# Reading a minibinder's interface with ribonuclease HII

The surface this binder covers on ribonuclease HII, from the Terrabacteria group, is largely helical, with strand and loop residues alongside. The binder, a 65-residue miniprotein, meets it with two helices and an N-terminal loop.

Target sequence: MTNLTIKEIENIFLHGDVTDDLIESCRRDARKSVQTILRRYERTQRERERLDAMYVYERAAVAAGHTLVAGVDEAGRGPLAGPVAVAAVILPHEAHLPRINDSKKLSPAVREELFAQISDIAISYHVALIDADTIDCMNILQATRMGMYEAIAALTPAPDEVLIDAVQLPKLSMPSQSIIKGDAKSASIAAASILAKVTRDRLMDEYDFTYPNYGFAKHKGYGTREHVEAIRTYGVCPLHRKSFEPIRSILNNI

Starting binder: LRPPVSAEVYIRLIRWHAGYLREELESGNFSDDAMDLLEILVEKIFASAVKLKETIKENHRRARQ

Here is the predicted structure of the unmutated complex.
């Protein structure tokens, strides 16, 4: 139990030494303001721990003598229309990117804010766009891999090590790791996921003006009922991945 | 002379796509899809070469300032 005022408690949590005894005493405090302060502090500590854990792979790379570490991720493998976007990014060592996370876990506003921060601080980044015709020629997996090689090759300086979300790139000439759910485990991969997602989403918004009958601003090219119905009504446009179902079946039944 | 950083990027992209093109040619796959991919790879090399030429011209212009 504490005899401290709410302002004294708040000041300790913001500026002072927070001890386990203080925390336990605050858990038992009947004042709602104290519970709010404690809950805010505990959330801040969990976020700090999460962010620290997201640099484990980057720290291991630096310990191995690899100081230029690239993260690689894609957006848009699943849609029926539009490119797959593949980003590669080299962040400064120990870059501070509050709220960095898997792009899918972020609100659009937070993604845009992080996009601006990443673009400003990155040593290098590149977003490769692989169009529907290429996807139709190679398939989506090989098109994604080609985009990853292209994005990495465009980095300057060249990376010493590459961290990749889930996809293996055996033709790389430098050390690499394929990390399952890497965009949740590596800040570099998370940054790449944000660069890819924001770039692709902006492009699909622009395509909604060019091809207004499909709903691209809303569904970003994904195979929603609205999108498939628009394809049946208006046919395909140049952005449509003609090798994907249900588009392939629709075209064959004409 | 060392090319500028931007010129080196286009050189790396040309090299990467040319390597991919060589591997596709060596695979012996001559399907219509494989032929379309070869054309796409050639177009990527061409686009990078155009950008490289533009970069070299810009670097020359700036060096004369």
């Amino acid at each position: 139990m504490t005899n401290l005022t709410i302002k004294e408690i708040e000041n300790i949590f913001l500026h002072g030494d927070v001890t386990d005894d203080l925390i336990e005493s605050c858990r038992r405090d009947a004042r709602k303001s104290v519970q709010t302060i404690l809950r805010r502090y505990e959330r801040t500590q969990r976020e700090r721990e999460r962010l620290d854990a997201m640099y484990v792979y980057e720290r291991a790379a630096v310990a191995a003598g690899h100081t230029l570490v690239a993260g690689v991720d894609e957006a848009g493998r699943g849609p029926l229309a539009g490119p797959v976007a593949v980003a590669a990014v080299i962040l400064p060592h120990e870059a501070h990117l509050p709220r960095i996370n898997d792009s899918k876990k972020l609100s659009p506003a937070v993604r845009e804010e992080l996009f601006a921060q990443i673009s400003d601080i990155a040593i290098s980044y590149h977003v490769a766009l692989i169009d529907a015709d290429t996807i139709d020629c190679m398939n989506i997996l090989q098109a994604t891999r080609m985009g990853m090689y292209e994005a990495i090759a465009a980095l300057t300086p060249a990376p010493d090590e590459v961290l990749i979300d889930a996809v293996q790139l055996p033709k790389l000439s430098m050390p690499s790791q394929s990390i399952i759910k890497g965009d949740a485990k590596s800040a570099s991969i998370a940054a790449a996921s944000i660069l890819a997602k924001v770039t692709r989403d902006r492009l699909m918004d622009e395509y909604d003006f060019t091809y207004p009958n499909y709903g691209f601003a809303k569904h970003k090219g994904y195979g929603t009922r609205e999108h498939v119905e628009a394809i049946r009504t208006y046919g395909v446009c140049p952005l449509h991945r003609k090798s994907f179902e249900p588009i392939r079946s629709i075209l064959n039944n004409i | 002379l060392r090319p500028p950083v931007s010129a080196e990027v286009y050189i790396r992209l040309i090299r990467w796509h040319a390597g991919y093109l060589r591997e596709e040619l060596e695979s012996g796959n001559f399907s219509d899809d494989a032929m379309d991919l070869l054309e796409i790879l050639v177009e990527k090399i061409f686009a990078s070469a155009v950008k490289l030429k533009e970069t070299i011209k810009e670097n020359h212009r700036r060096a004369r300032q």

All structures here are modeled, so every effect on binding is a prediction rather than a measurement. Each variant is made from, and compared with, the best design so far, called the incumbent. Residues numbered above 100 belong to the target, and the others named here belong to the binder.

## The second helix

Binder D36, in helix 2, rests against target C137. If the binder carried D36R, would it bind more strongly? Yes, predicted binding becomes far stronger, and this variant is the new incumbent. Arginine keeps the C137 contact and forms a salt bridge with target D133, while binder I40 gains D133 and K44 gains M146. Turning a negative charge positive beside a target carboxylate probably explains the gain.

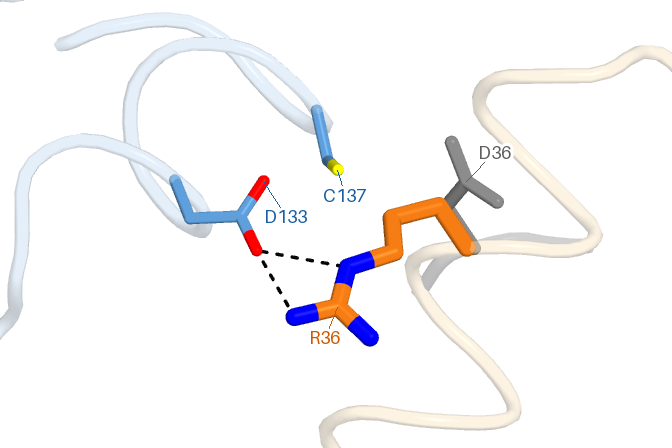
D36R beside target D133 and C137, with the old side chain gray, the new one orange and target residues blue. Dashes in these pictures mark polar contacts in a single prediction; some don't hold up in repeat predictions, and the text doesn't count them.

One turn along, I40 lies against target D133, T134 and C137. Is it true that I40Y would impair recognition? True, recognition is predicted to suffer, so isoleucine stays. Tyrosine touches T134 and M146 and hydrogen-bonds to E150, but among several shifts elsewhere, binder R36 loses its salt bridge. The larger ring seems to win its contacts at its neighbors' expense.

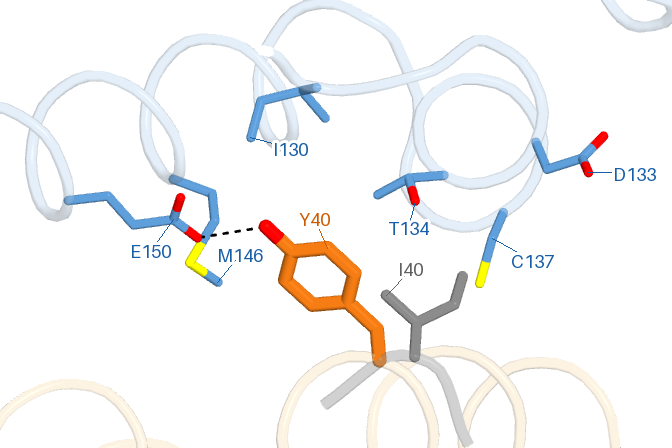
I40Y among target D133, T134, C137, M146 and E150.

## The N-terminal loop and the target strand

In the binder's loop, R2 touches target Y125 and hydrogen-bonds to the backbone of S119. How does affinity change with R2N? Predicted affinity rises, and the mutation is kept. Asparagine settles against target H126 and V127 and hydrogen-bonds to the V127 backbone, while binder P3 takes up Y125. A short polar residue may let the loop lie more snugly along this strand.

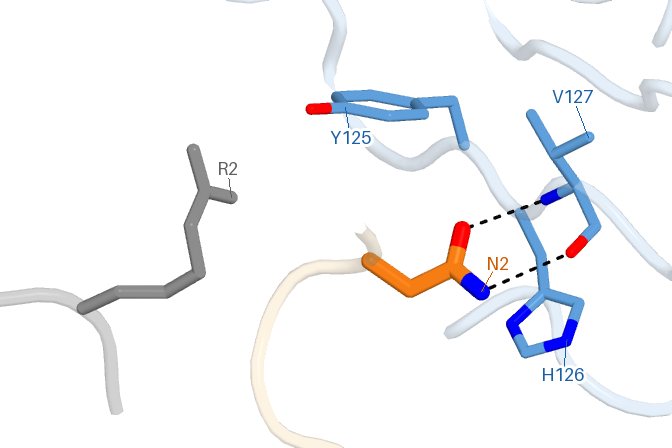
R2N near target Y125, H126 and V127, with the old binder laid onto the new pose.

N2 now holds that strand, and D33 in helix 2 touches target C137. Which binds more strongly, the incumbent or a variant with N2I and D33V? The incumbent, by a wide predicted margin. I2 finds no lasting contact, P3 loses Y125, and V33 only grazes C137. Release of the loop is a plausible cause, though neither mutation is tested alone.

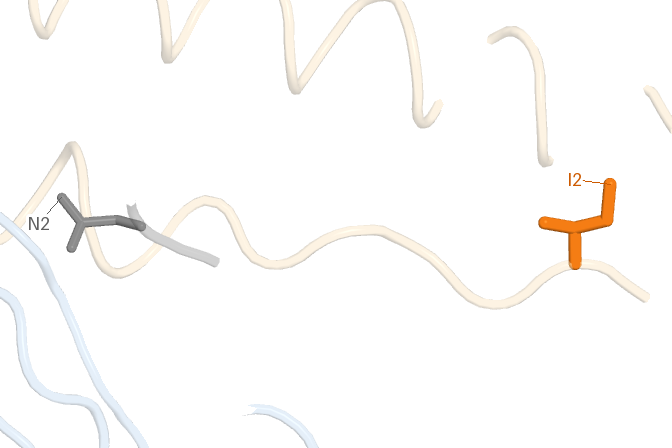
N2I, with the old binder laid onto the new pose and no target residue near enough to draw.

## Along the first helix

R15, in helix 1, has no steady partner on the target. Should we worry that R15E might wreck binding? No, it is predicted to leave binding about the same, and the incumbent stands. Glutamate finds no partner either, which is probably why the charge reversal is tolerated.

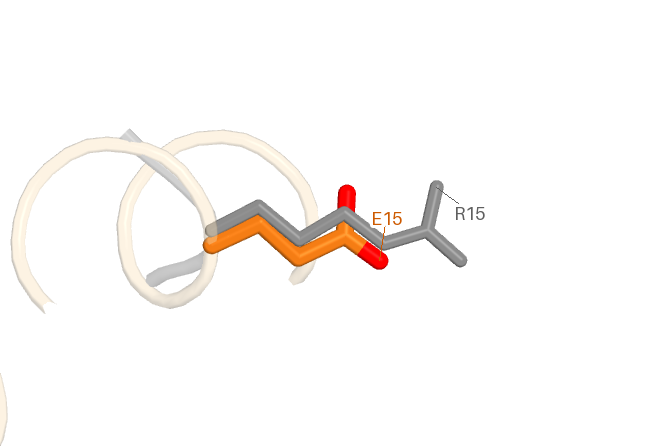
R15E, with no target residue close enough to show.

Farther along, E23 forms a salt bridge with target K171. How should we rate E23M? Most likely harmful: predicted binding weakens, and glutamate stays. Methionine merely brushes the lysine, and its uncharged side chain apparently cannot make up for the lost ion pair.

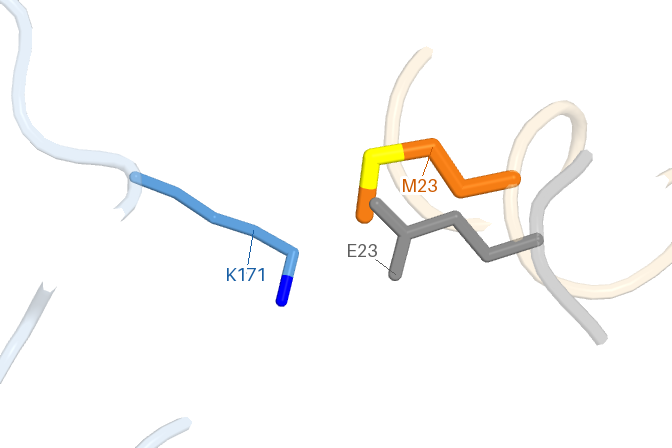
E23M beside target K171.

W16, on the same helix, leans on target Y149 and K171. Would W16F make binding stronger? No, modeled binding stays about level, so the mutation is not adopted. Phenylalanine keeps Y149 and gives up K171, suggesting that tryptophan's extra reach adds little.

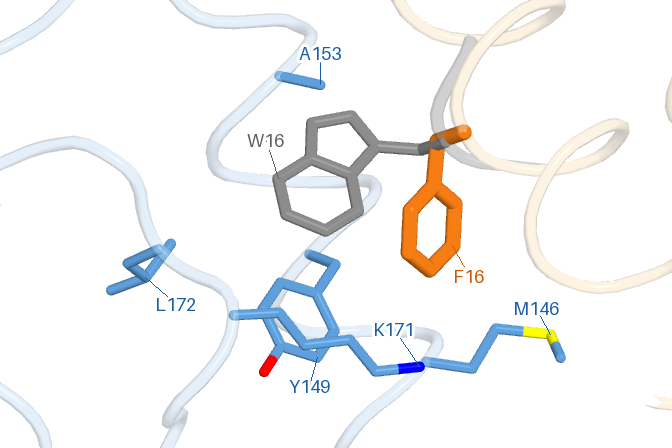
W16F with target M146, Y149, A153, K171 and L172.

One turn before W16, with its Y149 and K171 contacts, L13 sits against target E150. Is it true that L13K and W16E together would impair recognition? True, the prediction is poorer, and both are dropped. K13 hydrogen-bonds to target H126 and E16 touches A153, but binder K44 loses its salt bridge to E150. Charges may be unwelcome on this largely nonpolar stretch of the binder's face, although the blame cannot be divided.

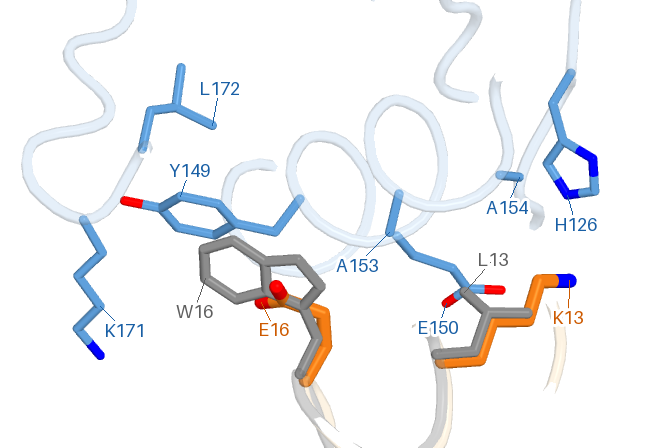
L13K and W16E among target H126, Y149, E150, A153 and K171.

W16 still meets target Y149 and K171, while Y20, a turn later, covers M138 and M146. What happens to affinity with W16V and Y20M? Predicted affinity rises, and both join the incumbent. Valine lightly touches Y149 and A153, and methionine lies across M146 and Y149. Smaller nonpolar side chains may fit here more easily than two large rings, but the credit belongs to the pair.

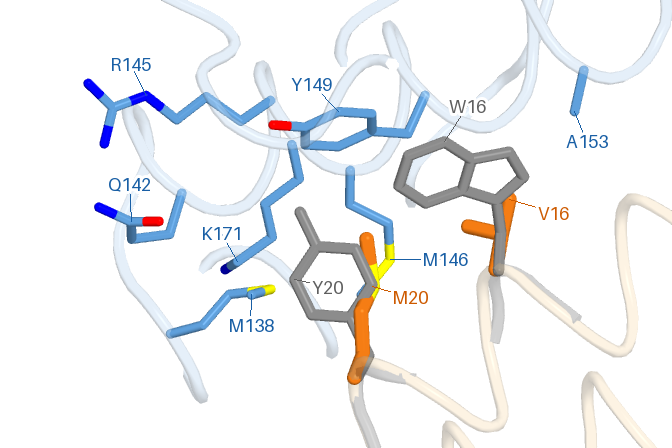
W16V and Y20M facing target M138, M146, Y149, A153 and K171.

L13 remains against target E150. Which binds more strongly, L13T or the incumbent? The incumbent is predicted to, so leucine stays. Threonine barely reaches A153 and no longer meets E150, although binder V16 draws closer to Y149. A shorter, more polar side chain probably leaves this spot underfilled.

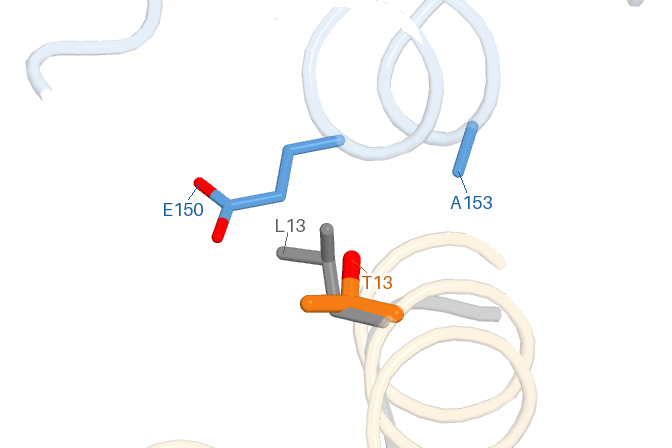
L13T beside target E150 and A153.

Early in helix 1, V9 sits against target A154. Should we fear for binding with V9F? Yes, it is predicted to become far worse, and the variant is set aside. Phenylalanine keeps A154 and adds H126, while target C137 trades binder D33 for I40. These contacts do not explain so large a loss, though the ring may be too bulky for the helix to seat well.

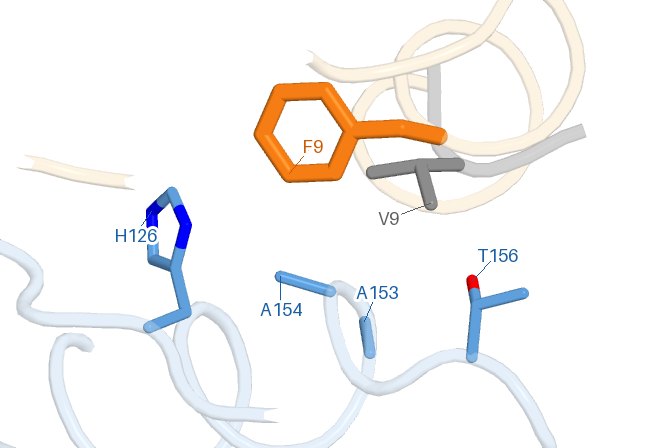
V9F among target H126, A153, A154 and T156.

## The edges of the interface

Back in helix 2, D33 touches target C137. How does D33K rate? Most likely neutral: predicted binding hardly moves, and aspartate stays. Lysine only skims target D136 and C137, with no salt bridge. A positive charge near a target carboxylate is apparently not enough in itself.

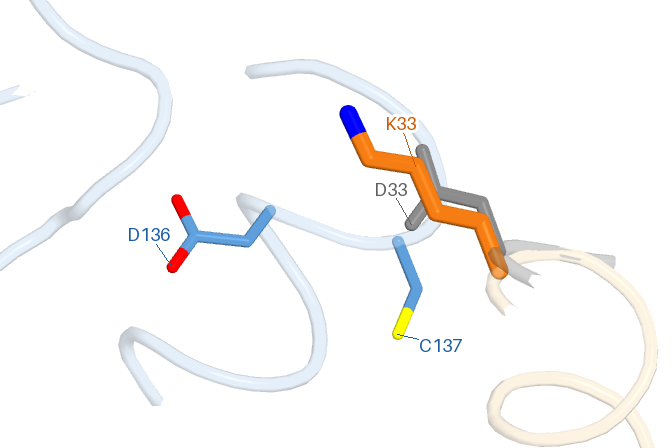
D33K near target D136 and C137.

At the tip of the binder's loop, L1 contacts target T199. If the binder carried L1V, would it hold more tightly? No, computed binding is much the same, and the incumbent remains. Valine leaves T199 and just brushes Y125, so this terminal contact seems dispensable.

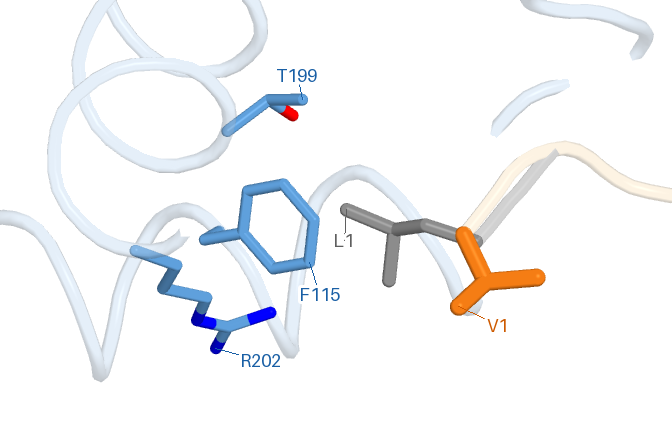
L1V with target F115, T199 and R202.

## The first helix against the target's helix and loops

M20, in helix 1, spans target M146 and Y149. Is it true that M20I would impair recognition? Not true; predicted recognition stays steady, and methionine is retained. Isoleucine touches only M146, but binder V16 picks up Y149 and H17 picks up M146, while D33 loses C137. The neighbors may compensate for the shorter side chain.

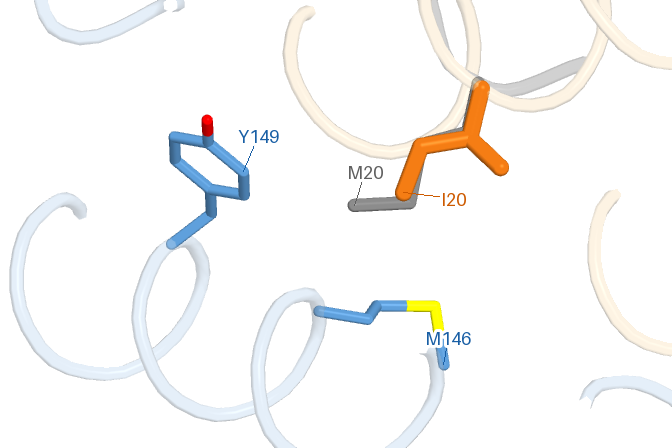
M20I against target M146 and Y149.

A turn away, E23 both lies against target K171 and pairs with its charge. How does affinity respond to E23D? Predicted affinity holds steady, leaving the incumbent in place. Aspartate keeps the salt bridge, and binder R12 gains a hydrogen bond to target T156. Taken with E23M, this suggests that charge matters more than length here.

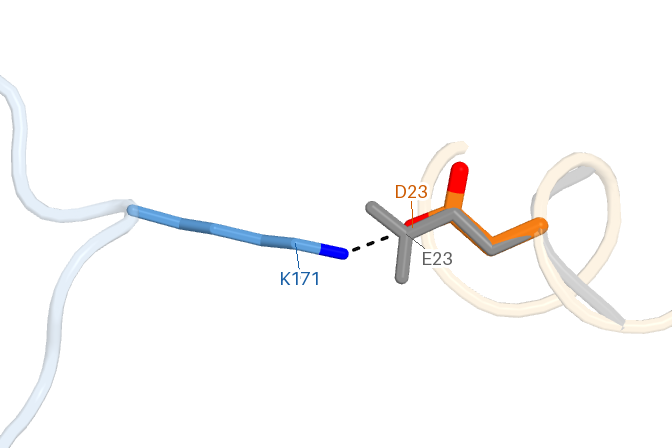
E23D beside target K171.

V9, near the start of this helix, still rests on target A154. Which binds more strongly, V9G or the incumbent? The variant is predicted to be stronger, and it takes over. Glycine scarcely touches A153, but binder V5 now meets A154, and S6 contacts T156 and hydrogen-bonds to it. Removing the side chain probably lets these neighbors approach, which also fits the poor showing of phenylalanine.

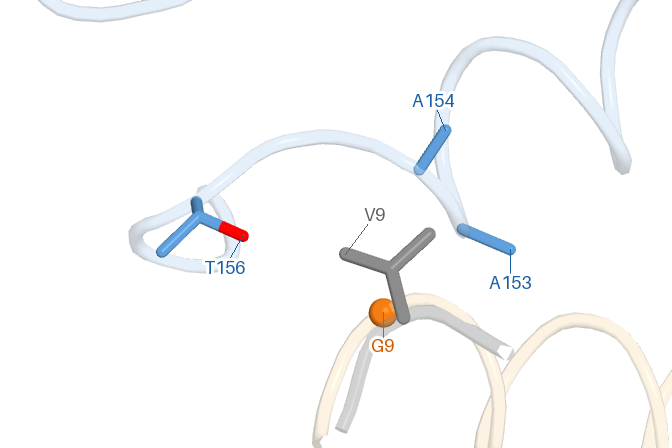
V9G near target A153, A154 and T156.

## The whole interface

The best design carries R2N, V9G, W16V, Y20M and D36R. It is predicted to bind far better than the start, with a confidently modeled interface.

Final binder: LNPPVSAEGYIRLIRVHAGMLREELESGNFSDDAMRLLEILVEKIFASAVKLKETIKENHRRARQ

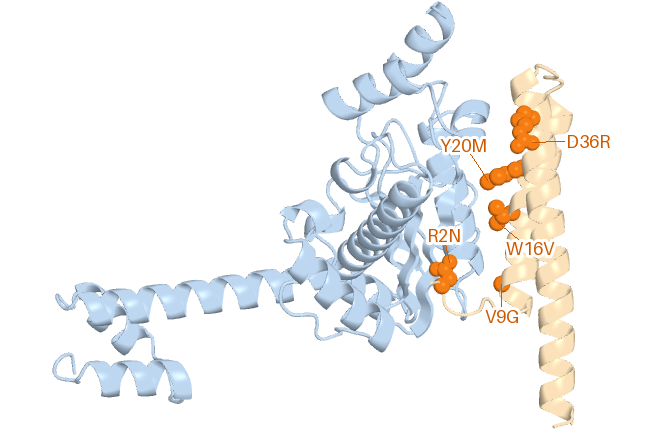
The final complex, with the target pale blue, the binder pale orange and side chains that differ from the start as orange spheres.

What, then, does this target want? The predictions favor a nonpolar center of moderate size, with binder L13, V16 and M20 covering target M146, Y149, E150 and A153, and binder L37 and I40 meeting M138 and T134. Around it they favor complementary charges: arginine at 36 for target D133, either acidic residue at 23 for K171, and an undisturbed K44 for E150. Toward the N terminus, they favor asparagine at 2 against the V127 backbone and glycine at 9, which seems to make room for V5 and S6.

Positions 1, 15 and 33 tolerate the single mutations tried, and isoleucine serves at 20. The predictions argue against aromatic bulk at 9 or 40, threonine at 13, methionine at 23, charges placed together at 13 and 16, and nonpolar replacements made together at 2 and 33.